User: The target is a bacterial ACT domain-containing protein.

Target sequence: MTVKQISVFVENKAGKLAELTEYLHEQEIDMRALSIAETQDFGIVRIIVDDAYKTSCILKEAGYVASITPVLAVEMPDEPGSLFKILKILGDGNVNLEYMYAFLTRKEDTAYMVLRVEDNEKAADILSKSGIHTICQDAVANL

Starting nanobody, numbered sequentially: DVQLQASGGGSVQAGGSLRLSCVASQNLPRTTFRGWYRQVPGSQRERVALINIDITIYAGSVEGRFTISRDNAKNSIYLQMNNLKPEDSAVYYCRAFQYDSYWGQGTQVTVSS

Predicted structure:
């Protein structure tokens, strides 16, 4: 199972990221995870939210360019070595990890990570066989 | 370093179509942005379309008429340009960038009334 990532195009100018986050707050949208990829010209803000389609519509109405991408979200123990285990499992399975980022909220002794891979089904299958479980979109609201 | 070879320009009547191609000399990460820019003499290059693994971006003036696509097996990107207008006449340059920026030599597109 996958969760939906929203990627938002933002000009690389002072205050533009703050404007986006303020707007989402005004629309009562909680960001559950956030990552920023910047170039000299612009940035791409990646977010996980409870309702990706509603949020995408809200962003587009405000004039933002946004796209939705299915990504994996995995649950792991919040302890040393957990990240290495995931990376080794993916590497041994010949799955290239394009990028990853953490959810903002942790539960007791548990961390949640977004994983971007080319083939979500292959990656999820490999992870599941090693006891690493993905979460579904419905679970995102409870984090 | 990376060389980019752009091709597919030419002359067409308004309303016509062209497909531009840009081949990279080596494989690039999927997170690398690739795209098309255009330049009219006396003006700065303007962004036409960008693509990476996460997002596709178009200039407002071409949205709905142009489509950028990528073929990773051929290290190539394409720009399908439909319903061309005289205002689309320019030299089109392909670009690949994340940290370093690489540009193609350009290919001329001329749209007549």
């Amino acid at each position: 199972m996958t969760v939906k990532q929203i990627s938002v195009f933002v000009e690389n100018k002072a205050g533009k990221l703050a404007e986006l986050t303020e707007y989402l707050h005004e629309q009562e949208i909680d960001m559950r995870a956030l990552s920023i990829a910047e170039t000299q010209d612009f940035g791409i803000v990646r977010i996980i939210v409870d309702d990706a389609y509603k949020t995408s519509c809200i962003l587009k109405e405000a004039g933002y360019v946004a796209s939705i991408t299915p990504v994996l979200a995995v649950e792991m123990p919040d302890e040393p070595g957990s990240l290495f285990k995931i990376l080794k499992i993916l590497g041994d399975g010949n799955v290239n990890l394009e990028y990853m980022y953490a959810f903002l909220t942790r539960k007791e002794d548990t961390a949640y990570m977004v994983l971007r891979v080319e083939d979500n089904e292959k990656a999820a299958d490999i992870l599941s066989k090693s006891g690493i479980h993905t979460i579904c979109q419905d679970a995102v609201a409870n984090l | 370093d990376v060389q980019l070879q752009a091709s597919g320009g030419g002359s067409v009547q308004a309303g016509g179509s062209l497909r531009l191609s840009c081949v990279a000399s080596q494989n690039l990460p999927r997170t690398t942005f690739r795209g098309w820019y255009r330049q009219v003499p006396g003006s700065q290059r303007e962004r036409v379309a960008l693509i990476n693994i996460d997002i596709t971006i178009y200039a407002g003036s071409v949205e709905g008429r142009f489509t950028i696509s990528r073929d990773n097996a051929k290290n190539s990107i394409y720009l399908q340009m439909n319903n061309l207008k005289p205002e689309d006449s320019a030299v089109y340059y392909c670009r690949a960038f994340q940290y370093d920026s690489y540009w193609g030599q350009g290919t001329q597109v001329t749209v007549s009334s």

All structures and binding outcomes here are computed predictions, not measurements.

What happens with T32→V/I57→V/Q98→E in the nanobody?

Expert: The modelled interaction gets stronger, and this candidate becomes the reference. In CDR3, Q98 only grazes target T39, whereas E98 forms a backbone-to-backbone hydrogen bond with target Q40. In CDR2, V57 keeps isoleucine's contact with target F9, which binder I55 now also reaches. CDR1 position 32 has no lasting contact either way. No single replacement can be credited.

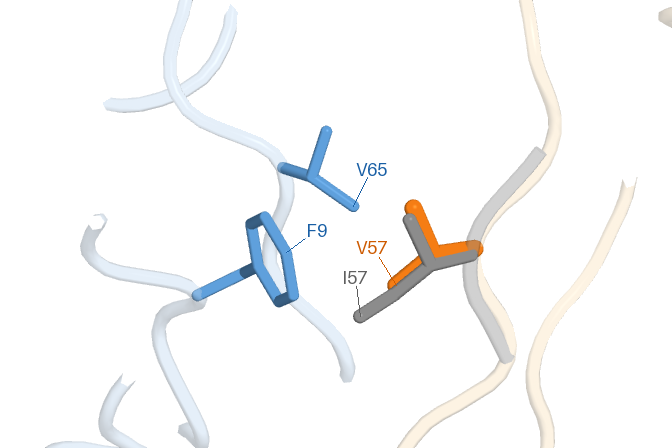
I57→V beside target F9 and V65, with the old side chain gray, the new one orange and target residues blue. Only one of the repeated predictions is pictured each time, with dashes for its possible hydrogen bonds; a bond that most other predictions lack is treated as absent in the text.

User: How does D100→R fare?

Expert: Predicted binding is essentially unchanged, so the reference stays. Neither side chain engages the target from this CDR3 position, which probably explains why reversing the charge matters so little.

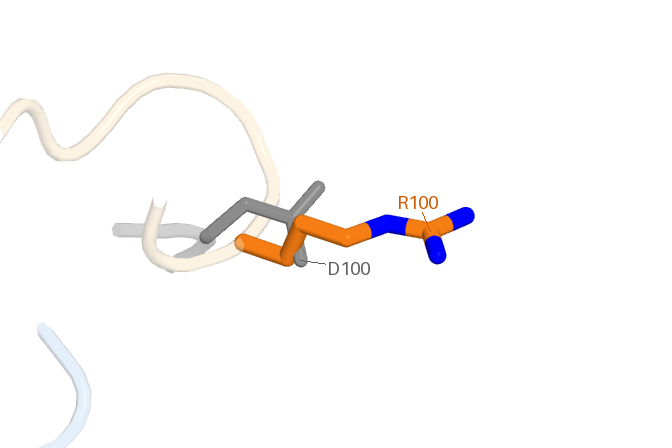
D100→R, with no target residue near enough to draw.

User: And T31→S/F33→Y/I55→K?

Expert: The calculation strongly disfavors it and yields no reliable bound structure. In the reference's CDR1, T31 brushes target E98 and Y99, and F33 rests against target T39, F42 and I44. Binder I55 lies against target F9, I44, V65, A66 and S67. A hydroxyl or a charge may suit these largely nonpolar patches poorly, but the effects cannot be separated.

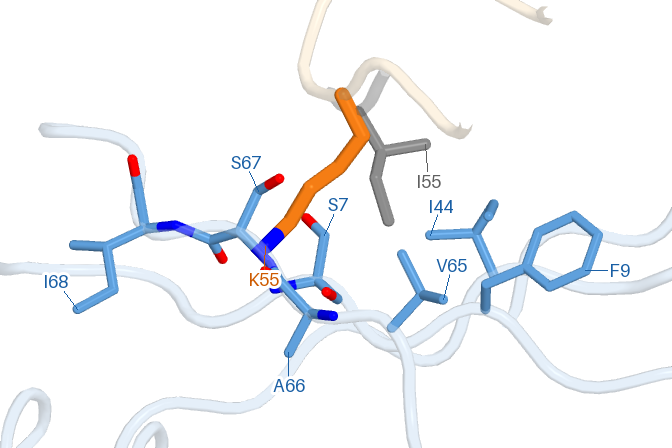
I55→K laid onto the reference pose, near target F9, I44 and V65.

User: What about R30→S/D54→S/F97→Y?

Expert: It underperforms badly in silico, and the model cannot place it with confidence. In the reference, CDR1's R30 forms salt bridges with target E98 and E118. CDR2's D54 pairs with target R46 and R116 and hydrogen-bonds to target Y99, while CDR3's F97 leans on target T39 and F42. Losing the charge pairs is a plausible cause, though the added hydroxyl could contribute.

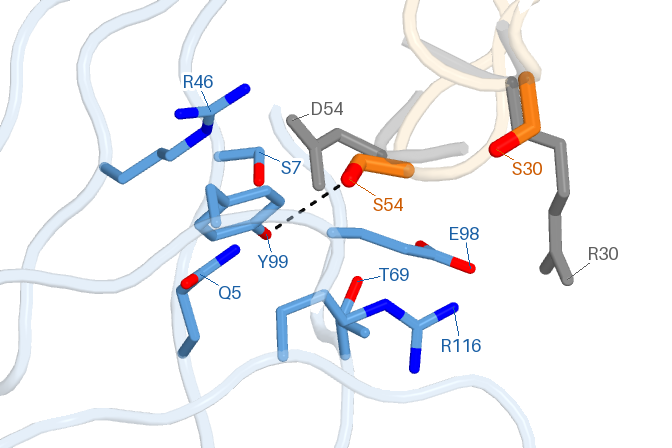
D54→S and R30→S among target R46, E98, Y99 and R116.

User: What does R30→W/T31→S/D54→S do?

Expert: It is predicted to impair binding severely, leaving the binding mode uncertain. Neither tryptophan nor serine can reproduce the salt bridges of binder R30 and D54. That suggests the charges matter, without showing which matters more.

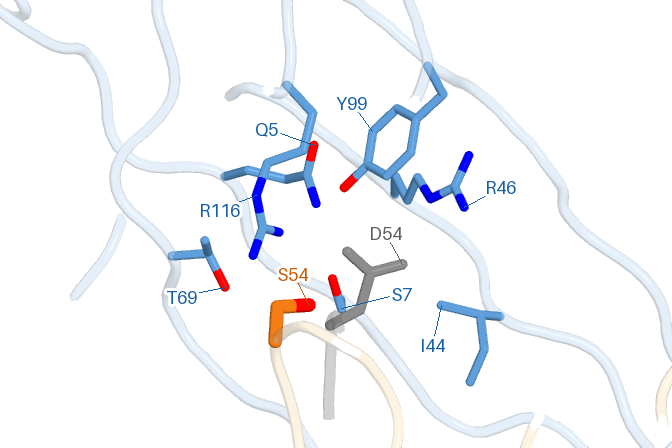
D54→S laid onto the reference pose, near target R46, Y99 and R116.

User: And D54→S alone?

Expert: The modelled interaction gets much weaker, with no dependable structure. Serine is short and neutral, so it probably leaves target R46 and R116 without a countercharge. This replacement alone could account for the previous two outcomes.

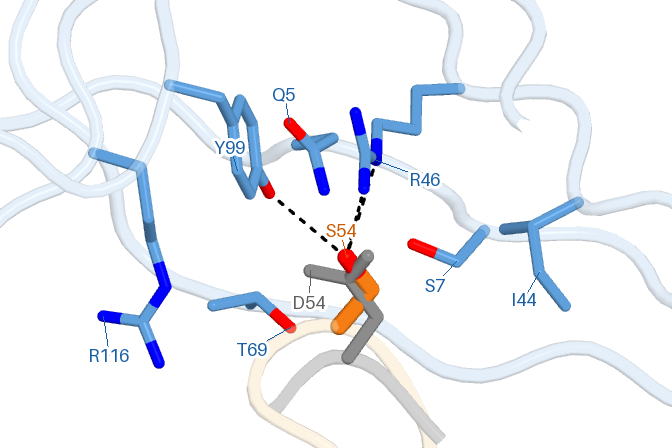
D54→S beside target R46, Y99 and R116.

User: How about S101→N?

Expert: The calculation shows no real preference, and the reference stands. CDR3's S101 only skims target Q40, and asparagine makes no persistent contact. Binder D54 gains a backbone hydrogen bond to target S67, without evident benefit.

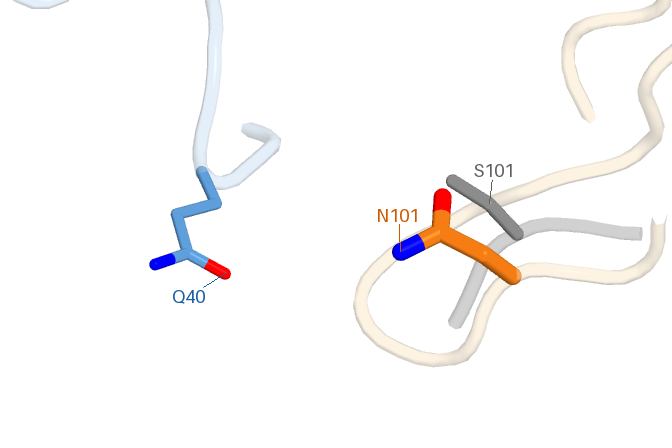
S101→N near target Q40.

User: What comes of F33→Y/I55→K/F97→G?

Expert: This candidate is heavily disfavored by the calculation, which finds no convincing way to bind it. Glycine removes the ring that meets target T39 and F42, while tyrosine and lysine add polarity near target I44. F33→Y/I55→K has now accompanied both this large drop and an earlier one, but neither replacement is isolated.

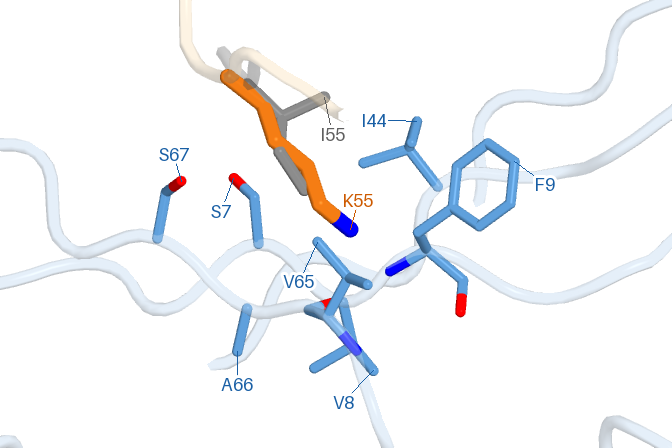
I55→K laid onto the reference pose, near target F9, I44, V65 and A66.

User: And I53→L?

Expert: It performs about equally in silico, so I53 stays. In CDR2, leucine keeps the contacts with target E98 and R116, including the backbone hydrogen bond to R116. It also reaches target Y99, while binder I55 loses target A66. Either nonpolar shape seems to fit.

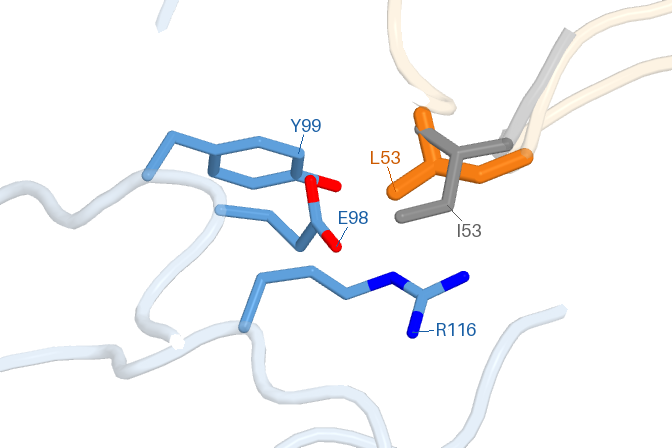
I53→L beside target E98, Y99 and R116.

User: What about R30→D/I53→D/S101→A?

Expert: The modelled interaction gets weaker. Binder D53 gains a salt bridge with target R116, but R30's bridges vanish and both new aspartates sit near the like-charged target E98. A101 loses serine's faint contact. Elsewhere, binder R95 loses its salt bridge with target D41, which binder Y37 now hydrogen-bonds. Repulsion may outweigh the gains.

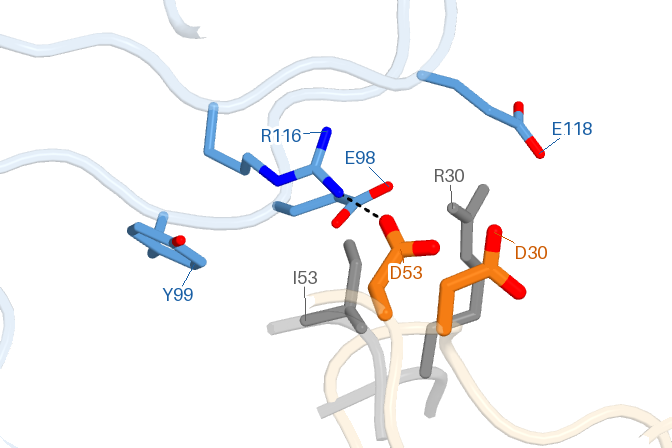
I53→D and R30→D among target E98, Y99, R116 and E118.

User: How does I55→T fare?

Expert: It underperforms the reference in silico. Threonine still touches target I44 and hydrogen-bonds to target S67, but gives up F9, V65 and A66. Binder R30 also loses its salt bridge with target E118. The hydrogen bond apparently cannot make up for the lost nonpolar coverage.

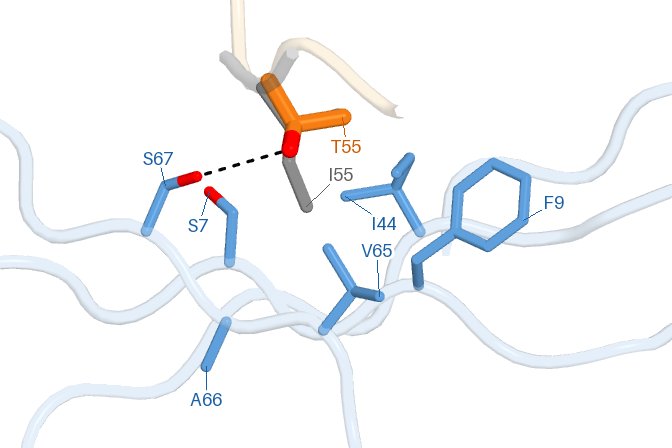
I55→T beside target F9, I44, V65, A66 and S67.

User: And R30→D alone?

Expert: This is predicted to impair binding. Aspartate puts a negative charge beside target E98 and E118, where arginine forms salt bridges. Attraction presumably turns into repulsion, though the cost is smaller than with D54→S.

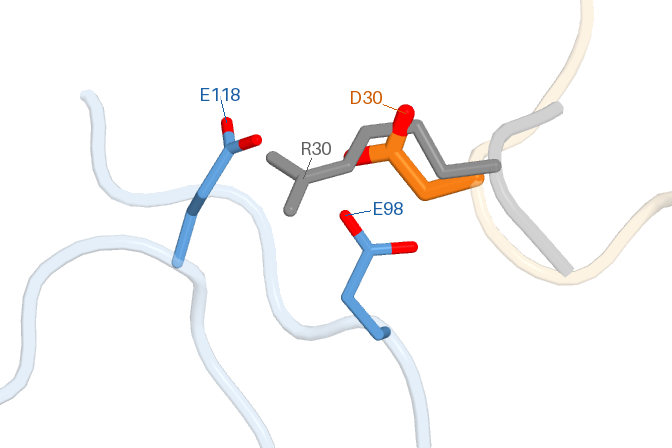
R30→D beside target E98 and E118.

User: What happens with D54→N?

Expert: Predicted binding falls sharply. Asparagine hydrogen-bonds to target R46 and Y99 and touches target I44, but the salt bridges with R46 and R116 are gone. Since it is nearly aspartate's size, the missing charge is the likely cause, as with serine.

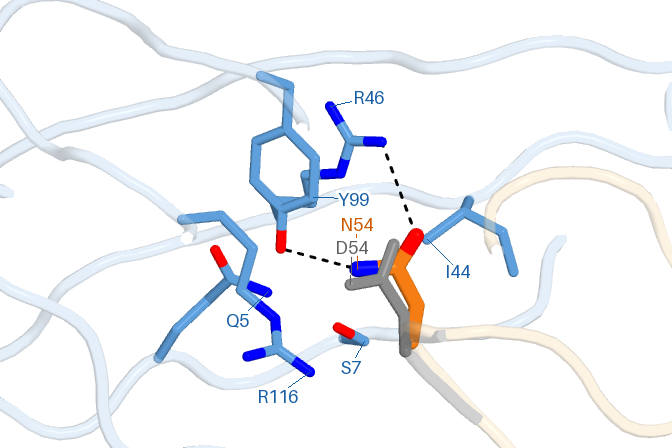
D54→N beside target I44, R46, Y99 and R116.

User: What about Y99→S in the binder?

Expert: It outperforms the reference in silico and takes its place. The CDR3 tyrosine only brushes target E38 and Q40, and serine makes no lasting contact. Binder D54 gains a backbone hydrogen bond to target S67, while binder F33 loses target T39 and binder I55 loses target F9. That bond also appears with S101→N to no benefit, so the contacts do not explain the gain.

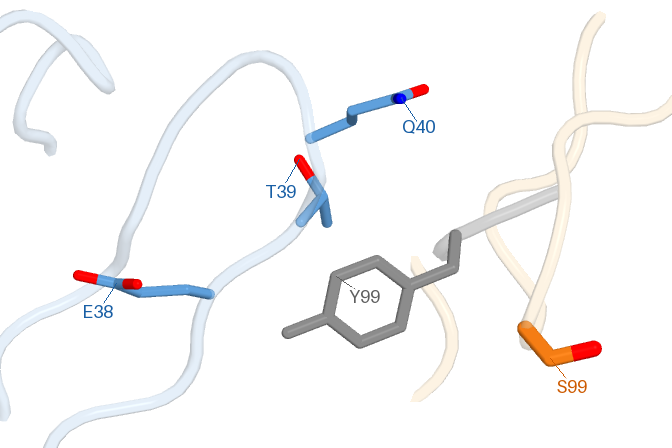
Binder Y99→S near target E38, T39 and Q40.

User: And D54→L?

Expert: The calculation strongly disfavors it and settles on no trustworthy structure. Leucine's side chain offers neither a charge for target R46 and R116 nor a hydrogen bond for target Y99, consistent with this site needing an acid.

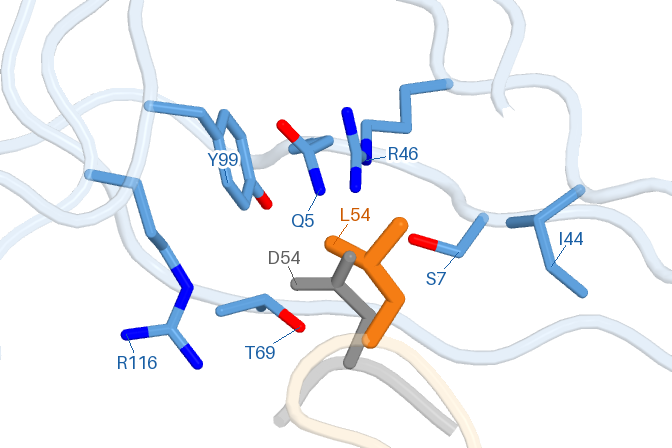
D54→L laid onto the reference pose, near target R46, Y99 and R116.

User: How does R30→Y/T31→S/I55→T do?

Expert: The modelled interaction gets far weaker. Binder Y30 trades salt bridges for hydrogen bonds with target E98 and E118, and S31 hydrogen-bonds to target E98 where T31 touched target Y99. T55 hydrogen-bonds to target S67 but leaves I44, V65 and A66. Framework R47 also loses its salt bridge with target E11. Hydrogen bonds seem a poor exchange for charge pairs and nonpolar contact.

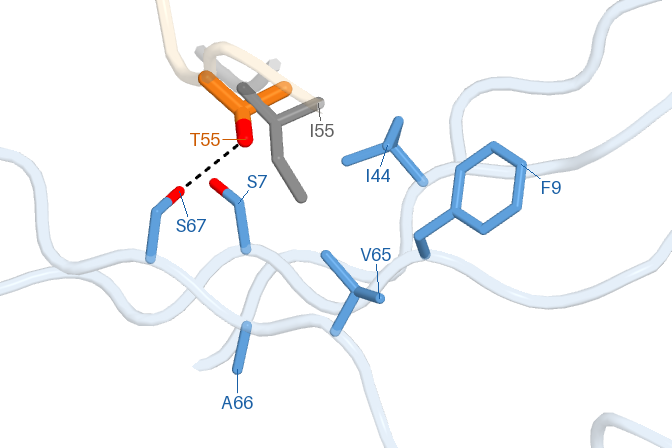
I55→T beside target I44, V65, A66 and S67.

User: And R30→I/D54→S/F97→P?

Expert: It is predicted to impair binding greatly, and no credible complex emerges. The candidate removes the charges of binder R30 and D54, along with the ring against target T39 and F42. D54→S alone already causes a large drop, so little can be inferred about the others.

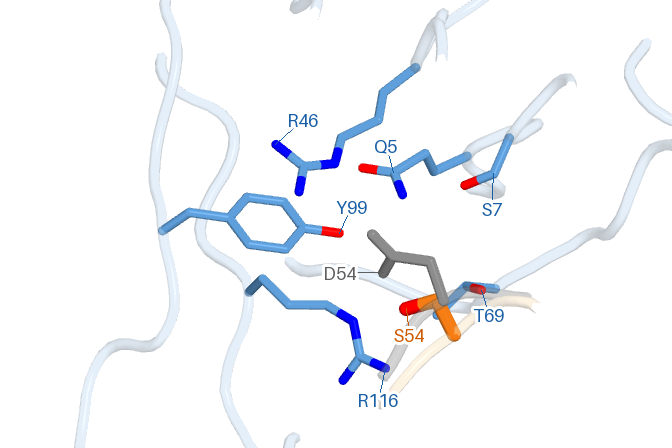
D54→S laid onto the reference pose, near target R46, Y99 and R116.

User: Which design is best overall?

Expert: The current reference, carrying T32→V/I57→V/Q98→E/Y99→S. It is predicted to bind far better than the starting nanobody, with a confidently modelled interface.

Final sequence: DVQLQASGGGSVQAGGSLRLSCVASQNLPRTVFRGWYRQVPGSQRERVALINIDITVYAGSVEGRFTISRDNAKNSIYLQMNNLKPEDSAVYYCRAFESDSYWGQGTQVTVSS

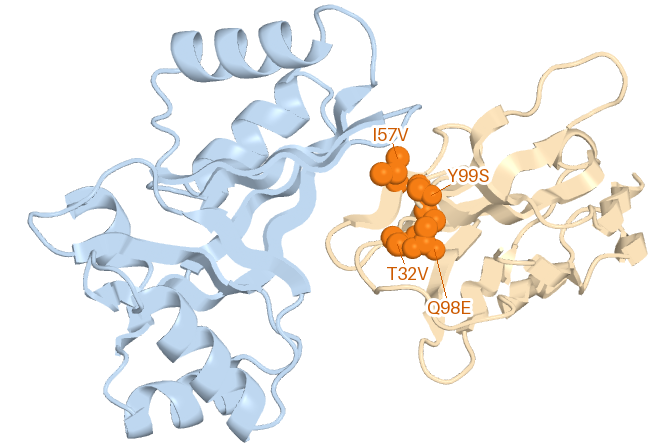
The whole final complex, with the target pale blue, the binder pale orange and side chains that differ from the start as orange spheres.

User: What does this target want from a binder?

Expert: The predictions favor matched charges and nonpolar contact across its strands. The clearest preference is for aspartate at binder position 54, facing target R46, R116 and Y99. Arginine at 30 suits target E98 and E118, and isoleucine at 55 covers target I44, V65 and A66. Position 53 accepts isoleucine or leucine.

Binder F33 and F97 meet the patch around target F42, though they are only ever replaced in combination. Binder L50 and V57 cover target F9, while binder R47 and R95 pair with target E11 and D41, respectively. In CDR3, serine is favored over tyrosine at 99, and positions 100 and 101 tolerate the single replacements tried.

The calculations argue against a neutral residue at 54, an acid at 30, and giving up nonpolar contact at 55 for a hydrogen bond.